Student: An arginine on one of the target's strands, with tyrosines nearby, stands out in this site. The target is a DUF4258 domain-containing protein from Bacteroidota: MNFEFSKHAIDQIEHRFISKEMVLSVVLHPDSIVDQDETTRIYSKLVDEDSKFYLYRVFVNYLKDPLVIITAYRTSKIKRYGY

The starting binder is a nanobody: QVQLQESGGGLVQAGGSLRLSCKASGIILDDYDVTWYRQAPGKERELVALIFDNGDTNTVDSVKGRFTISRDNVQNTVYLEMNNLKPEDTAVYYCNARRPLSTKKYWGQGTQVTVSS

In silico complex, binder last:
């Protein structure tokens, strides 16, 4: 399964200080995948960074081949979501 | 009972501006992904803008620089500020809310935006 970054996604993860390597690790080894809509899936992974847990969420257009990473972000609000 | 109510649509000339509102009751939008979609006649519904639970946002390239999504937690409302409107922005605009990791989605009934040339 091959993933490609859109230029928009590269800009957004740079501004959020998220590495491409982290995004790829989330999409290749996710803890959860849910559908956003008919074109987009959300890959999620809980990650321990410097003794703090973040939920990384990567948005992927799955109608493309290769699959296209649209954007990614992370949140520390993990207890509200069942962690 | 969860309800999302869109408002702020209408008829506007090209180059004009509108601000759409999505007000929620029964849920607190601060913990939700809130997404604006639009559907033009004869077309599939498309994502326009998204605000995440932490306040980060994403907008699609076709509206980048013209549309801004924001959230007011006091009013429990998400806005879509639309500037420099074009005829191709004509559509019904819907808001959607979902907690991260959940499969449950809430939808509003939509508000019509019509941009005349």

How should I read the comparisons?

Tutor: All structures and binding effects here are computed predictions, not laboratory measurements. Each variant is made from and compared with the best design so far, the template. Numbering is sequential along each chain, not an antibody scheme.

Student: Binder D30 pairs with target K77, F52 rests on target F59 and Y73, D53 hydrogen-bonds to target Y73, T75 and Y81, and T59 grazes target H8. Does D30F/F52G/D53E/T59L make binding less effective?

Tutor: Yes, far less, by prediction, and no reliable pose emerges. Losing F52's ring or lengthening D53 could be costly, but the edits cannot be separated.

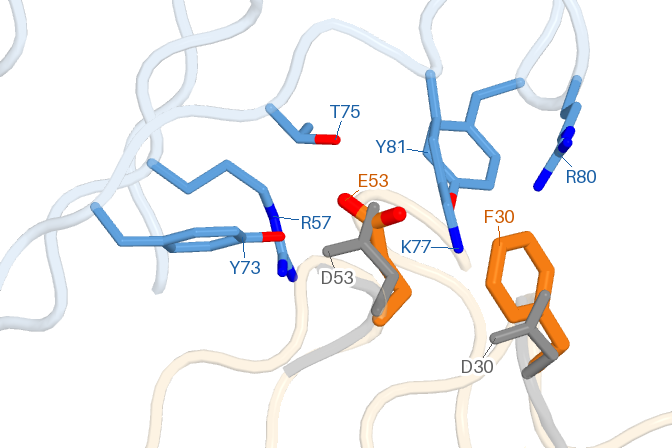
D53E and D30F overlaid on the template pose near target Y73, K77 and Y81, with old side chains gray, new ones orange and target residues blue. The close-ups each come from a single predicted structure, whose polar contacts are dashed; the text follows the consensus of the predictions, so the two can differ.

Student: In CDR3, P100 sits against target R57 and Y81. After P100I, how well does the nanobody bind?

Tutor: Probably far less well. Its placement is uncertain, so contacts offer no explanation; proline may help shape this template's loop.

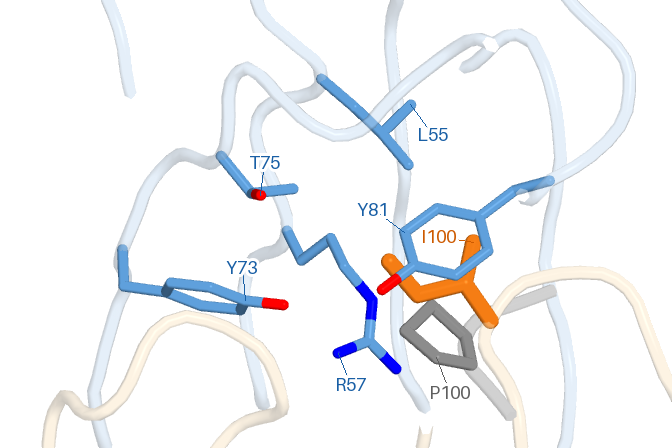
P100I overlaid on the template pose near target R57 and Y81.

Student: Binder K105 hydrogen-bonds to the backbone of target Q36. Is K105Q worth pursuing?

Tutor: Not on this template: predicted binding is far worse. There is no dependable pose, and the old contact doesn't explain the drop, since glutamine can also donate hydrogen bonds.

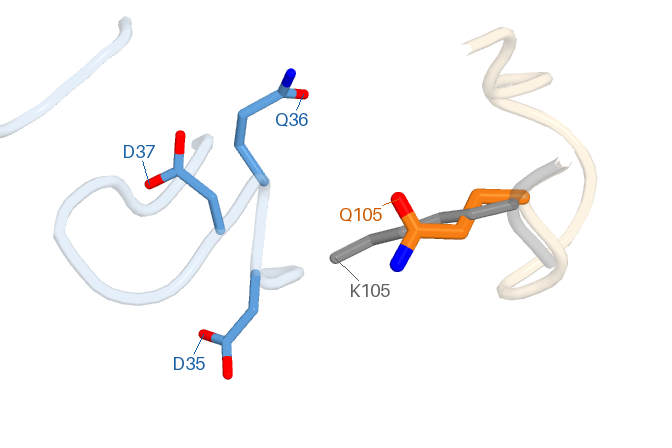
K105Q overlaid on the template pose beside target D35, Q36 and D37.

Student: In CDR2, N54 touches target Y73 and hydrogen-bonds to target R74's backbone. How does N54P alter recognition?

Tutor: Predicted recognition worsens, leaving the pose unsettled. Proline cannot donate that bond and may distort the loop.

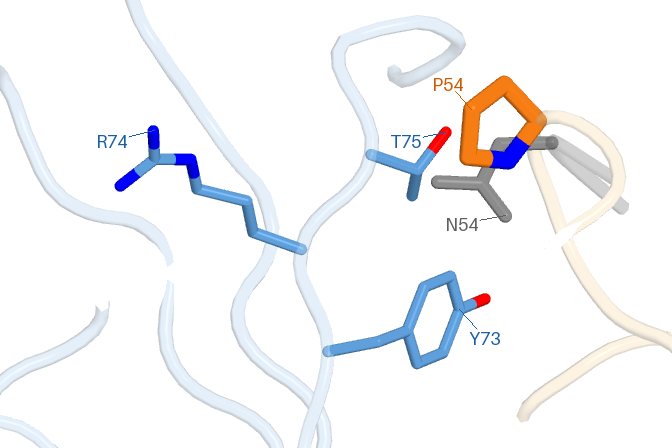
N54P overlaid on the template pose beside target Y73, R74 and T75.

Student: P100L replaces the binder proline lying against target R57 and Y81. Is binding tighter or looser?

Tutor: Looser, the model predicts, with no trustworthy contacts. As with isoleucine, this template may miss proline's rigidity.

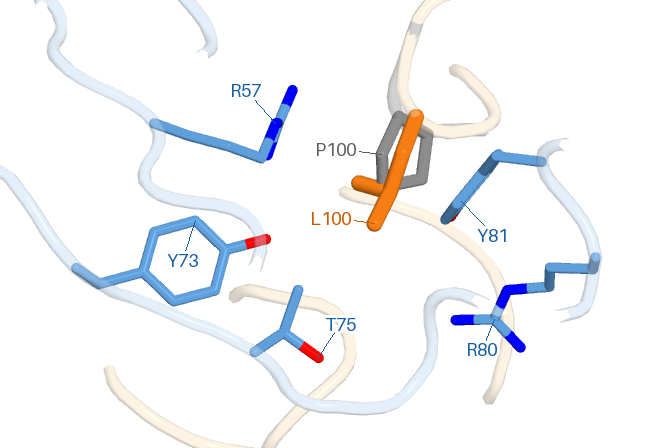
P100L near target R57, Y73 and Y81.

Student: In CDR2, N58 hydrogen-bonds to target H8 and Q12 and touches T71. Does N58Y make the binder less effective?

Tutor: No, it is predicted to be far more effective. The tyrosine gives up those bonds and lies against target H8, I70 and T71. A broad ring probably covers this partly nonpolar patch better than a small amide. N58Y joins the template.

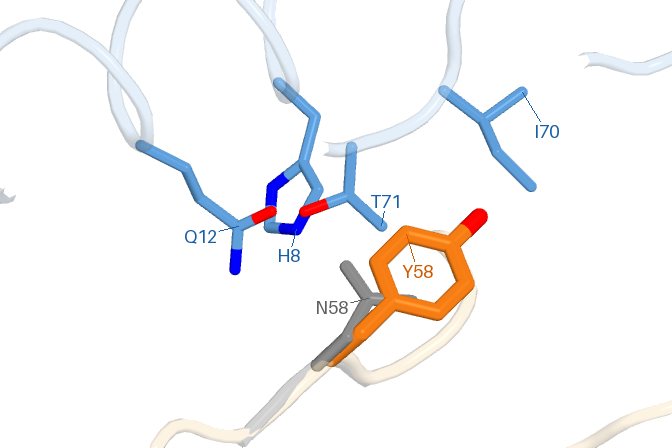
N58Y among target H8, Q12, I70 and T71.

Student: In CDR3, L101 nestles against target L55 and Y83. How good is binding after L101E?

Tutor: Probably far poorer. No pose is convincing, but putting a charge against those hydrophobic side chains is a likely cost.

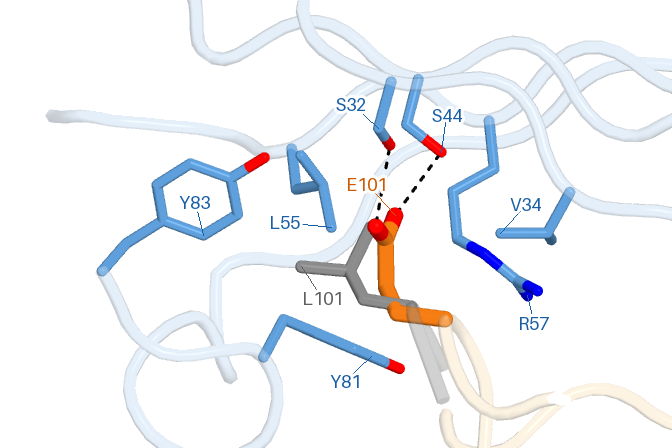
L101E near target L55, R57 and Y83.

Student: Binder D31 pairs with target R80, T35 hydrogen-bonds to target Q36, Y58 covers target H8, I70 and T71, and R99 contacts target Y81 and R80's backbone. Is D31M/T35S/Y58Q/R99Y worth pursuing?

Tutor: No, expected binding is far worse, and the docking is unclear. Removing Y58's ring plausibly contributes, though any of the edits might.

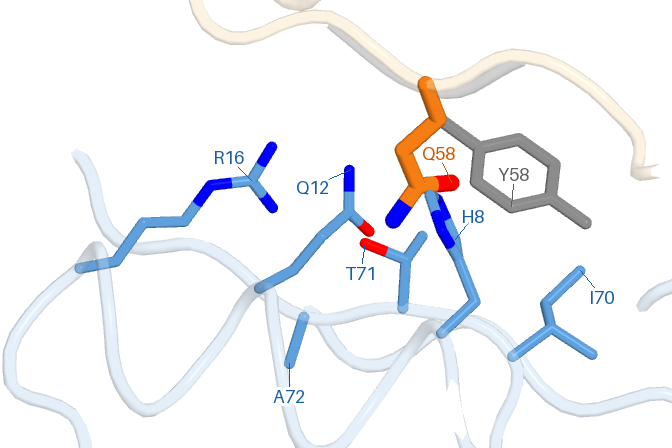
Y58Q overlaid on the template pose near target H8, I70 and T71.

Student: Binder D30 forms salt bridges with target K77 and R80, as D33 does with target R57. Binder R99 and L101 lean on target Y81 and Y83, respectively. How does D30P/D33Y/R99G/L101V alter recognition?

Tutor: It worsens greatly in the prediction, with no clear placement. Lost charge pairs, a looser CDR3 and a shorter hydrophobic side chain are all possible causes.

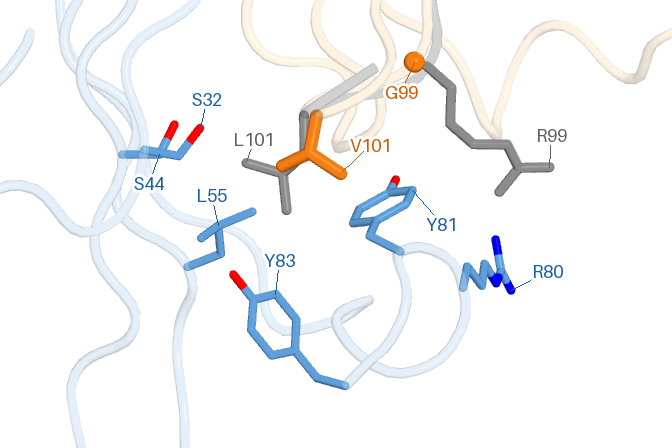
L101V and R99G overlaid on the template pose near target L55, Y81 and Y83.

Student: D31E/T57A/R99G/L101F changes binder residues touching target R80, Y81, L55 and Y83, plus binder T57, whose backbone bonds to target Q12 and R16. Tighter or looser than the template?

Tutor: Much looser, as modelled, and the contacts are unresolved. R99G recurs here, which makes it a suspect without isolating it.

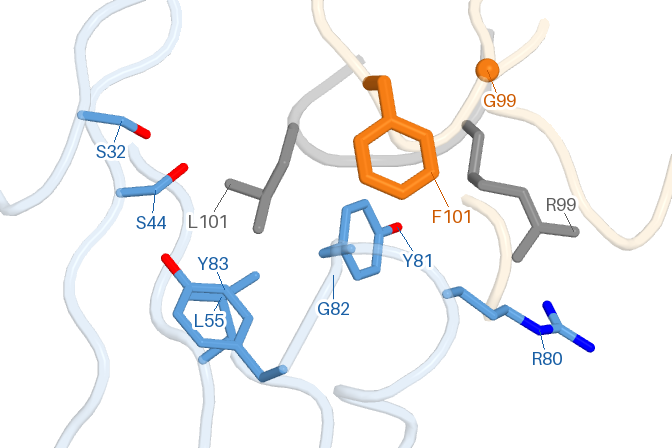
L101F and R99G near target L55, R80, Y81 and Y83.

Student: With Y58 in place, binder K105 still bonds to target Q36's backbone. Does K105Q make this template less effective?

Tutor: No, about equally effective by prediction, so the template stays. Glutamine keeps the backbone bond, while binder T35 loses its bond to Q36. Perhaps Y58 anchors the complex enough to tolerate an edit that was costly earlier.

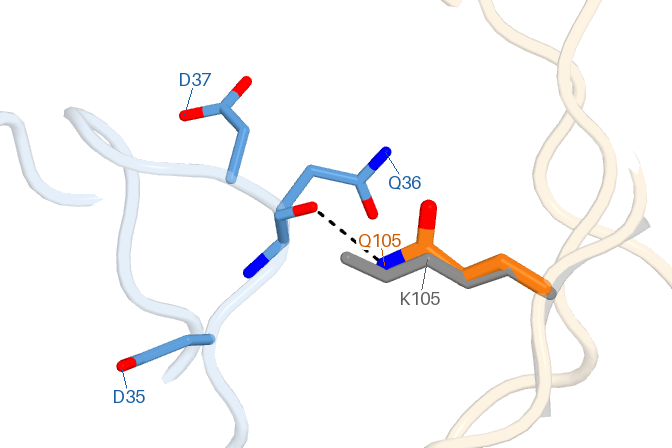
K105Q beside target D35, Q36 and D37.

Student: Binder D53 bonds to target Y73, T75 and Y81, R99 and P100 also touch that Y81, and K105 reaches target Q36. How well does D53Y/R99Y/P100W/K105H bind?

Tutor: Probably far less well. Without a credible pose, I can only infer that the large rings crowd target Y81 or that D53's bonds are missed.

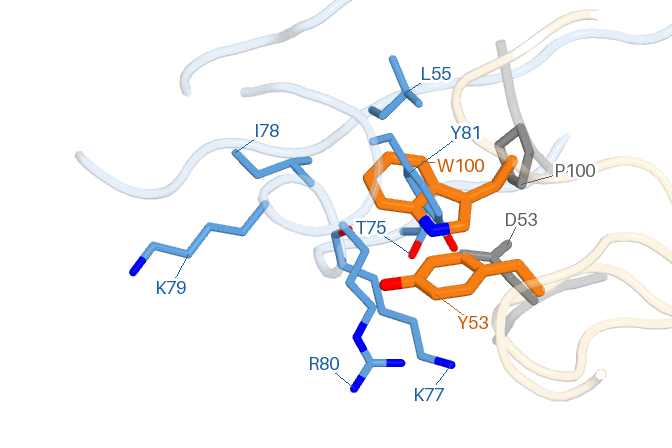
D53Y and P100W overlaid on the template pose near target T75, K77 and Y81.

Student: Binder D31 pairs with target R80, and R98 bonds to target D35's backbone while lying near the positive target R57. Binder P100 meets R57 and Y81, and K105 bonds to target Q36. Is D31Q/R98M/P100I/K105Q worth pursuing?

Tutor: Yes, it is predicted to bind better, and it becomes the template. Q31 still touches R80 without the salt bridge, M98 lies against Q36, I100 keeps proline's partners, and Q105 only brushes Q36. Binder D30 leaves target K77 and adds a backbone bond to R80, binder D53 gains a salt bridge with R80, and binder Y37 loses its bond to Q36.

Relieving repulsion between R98 and R57 may help, but no edit can take sole credit. P100I alone was very unfavorable in the starting design, so context appears to matter.

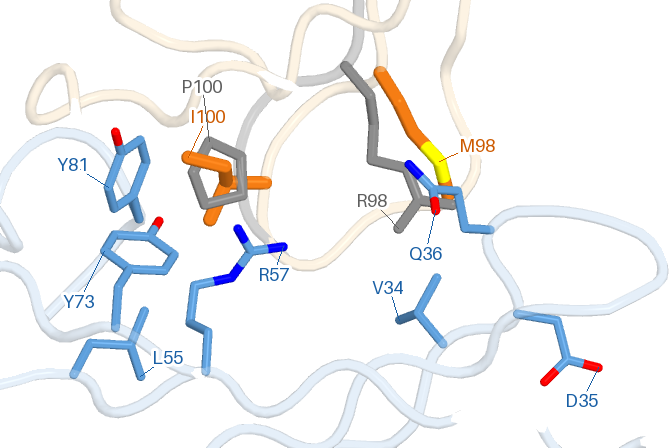
P100I and R98M near target D35, Q36, R57 and Y81.

Student: Binder I100 now rests on target R57 and Y81. How does I100W alter recognition?

Tutor: Modelled recognition worsens sharply, and no firm pose appears. Tryptophan is probably too bulky for that space.

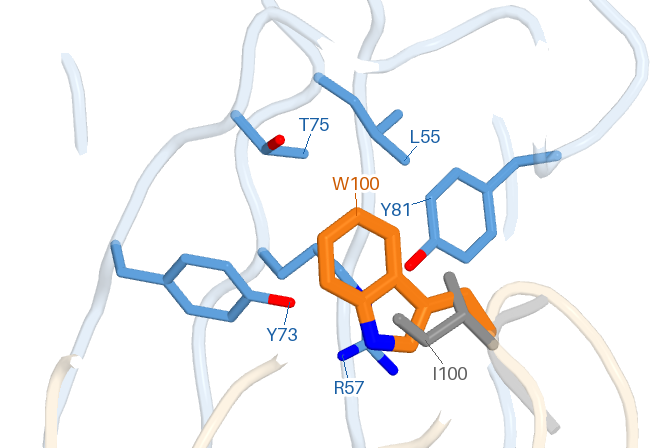
I100W among target L55, R57, Y73 and Y81.

Student: Binder D53 and N54 grip the target around Y73, Y58 covers target H8, I70 and T71, and I100 meets target R57 and Y81. Does D53W/N54Y/Y58T/I100A bind more tightly or more loosely?

Tutor: Far more loosely is the prediction, with the arrangement in doubt. Small polar residues become bulky while packing residues shrink, and either could hurt.

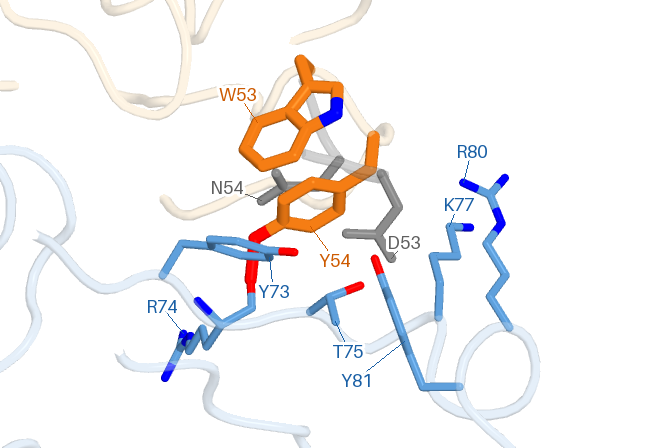
N54Y and D53W near target Y73, R74, T75 and Y81.

Student: Binder Q31 touches target R80, M98 touches target Q36, I100 touches target R57 and Y81, and K104 has no consistent partner. How is binding after Q31D/M98I/I100P/K104S?

Tutor: Probably far weaker, with no reliable contacts to explain it. D31 and P100 served in earlier templates, so suspicion falls on M98I, K104S or the combination.

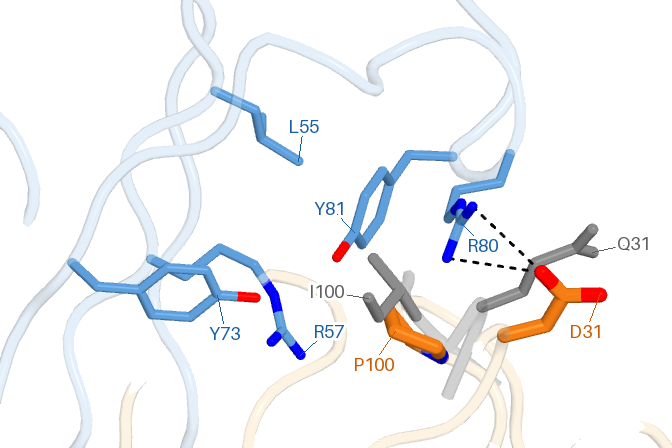
I100P and Q31D near target R57, R80 and Y81.

Student: Which design is best overall?

Tutor: The one carrying D31Q/N58Y/R98M/P100I/K105Q. It is predicted to bind far better than the start, with moderate confidence in its interface: QVQLQESGGGLVQAGGSLRLSCKASGIILDQYDVTWYRQAPGKERELVALIFDNGDTYTVDSVKGRFTISRDNVQNTVYLEMNNLKPEDTAVYYCNAMRILSTKQYWGQGTQVTVSS

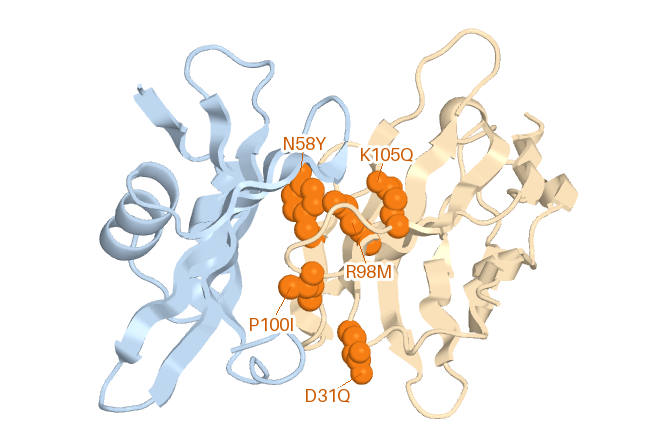
The whole final complex, target pale blue and binder pale orange, with side chains that differ from the start as orange spheres.

Student: What does this target want from a binder?

Tutor: The predictions most clearly favor tyrosine at binder position 58, over target H8, I70 and T71, and hydrophobic leucine over glutamate at 101, against target L55 and Y83. Around target Y73, the favored designs keep aromatic F52 and the small hydrogen-bonding D53 and N54. They also keep acidic D30, D33 and D56 facing target R80, R57 and R16, respectively, though no variant isolates those pairs.

In CDR3, they favor neutral M98 with I100 as part of a combination, and retain R99's bond to target R80's backbone. Position 100 suits proline or isoleucine depending on its surroundings. The predictions argue against tryptophan there, proline at 54 and a negative charge at 101.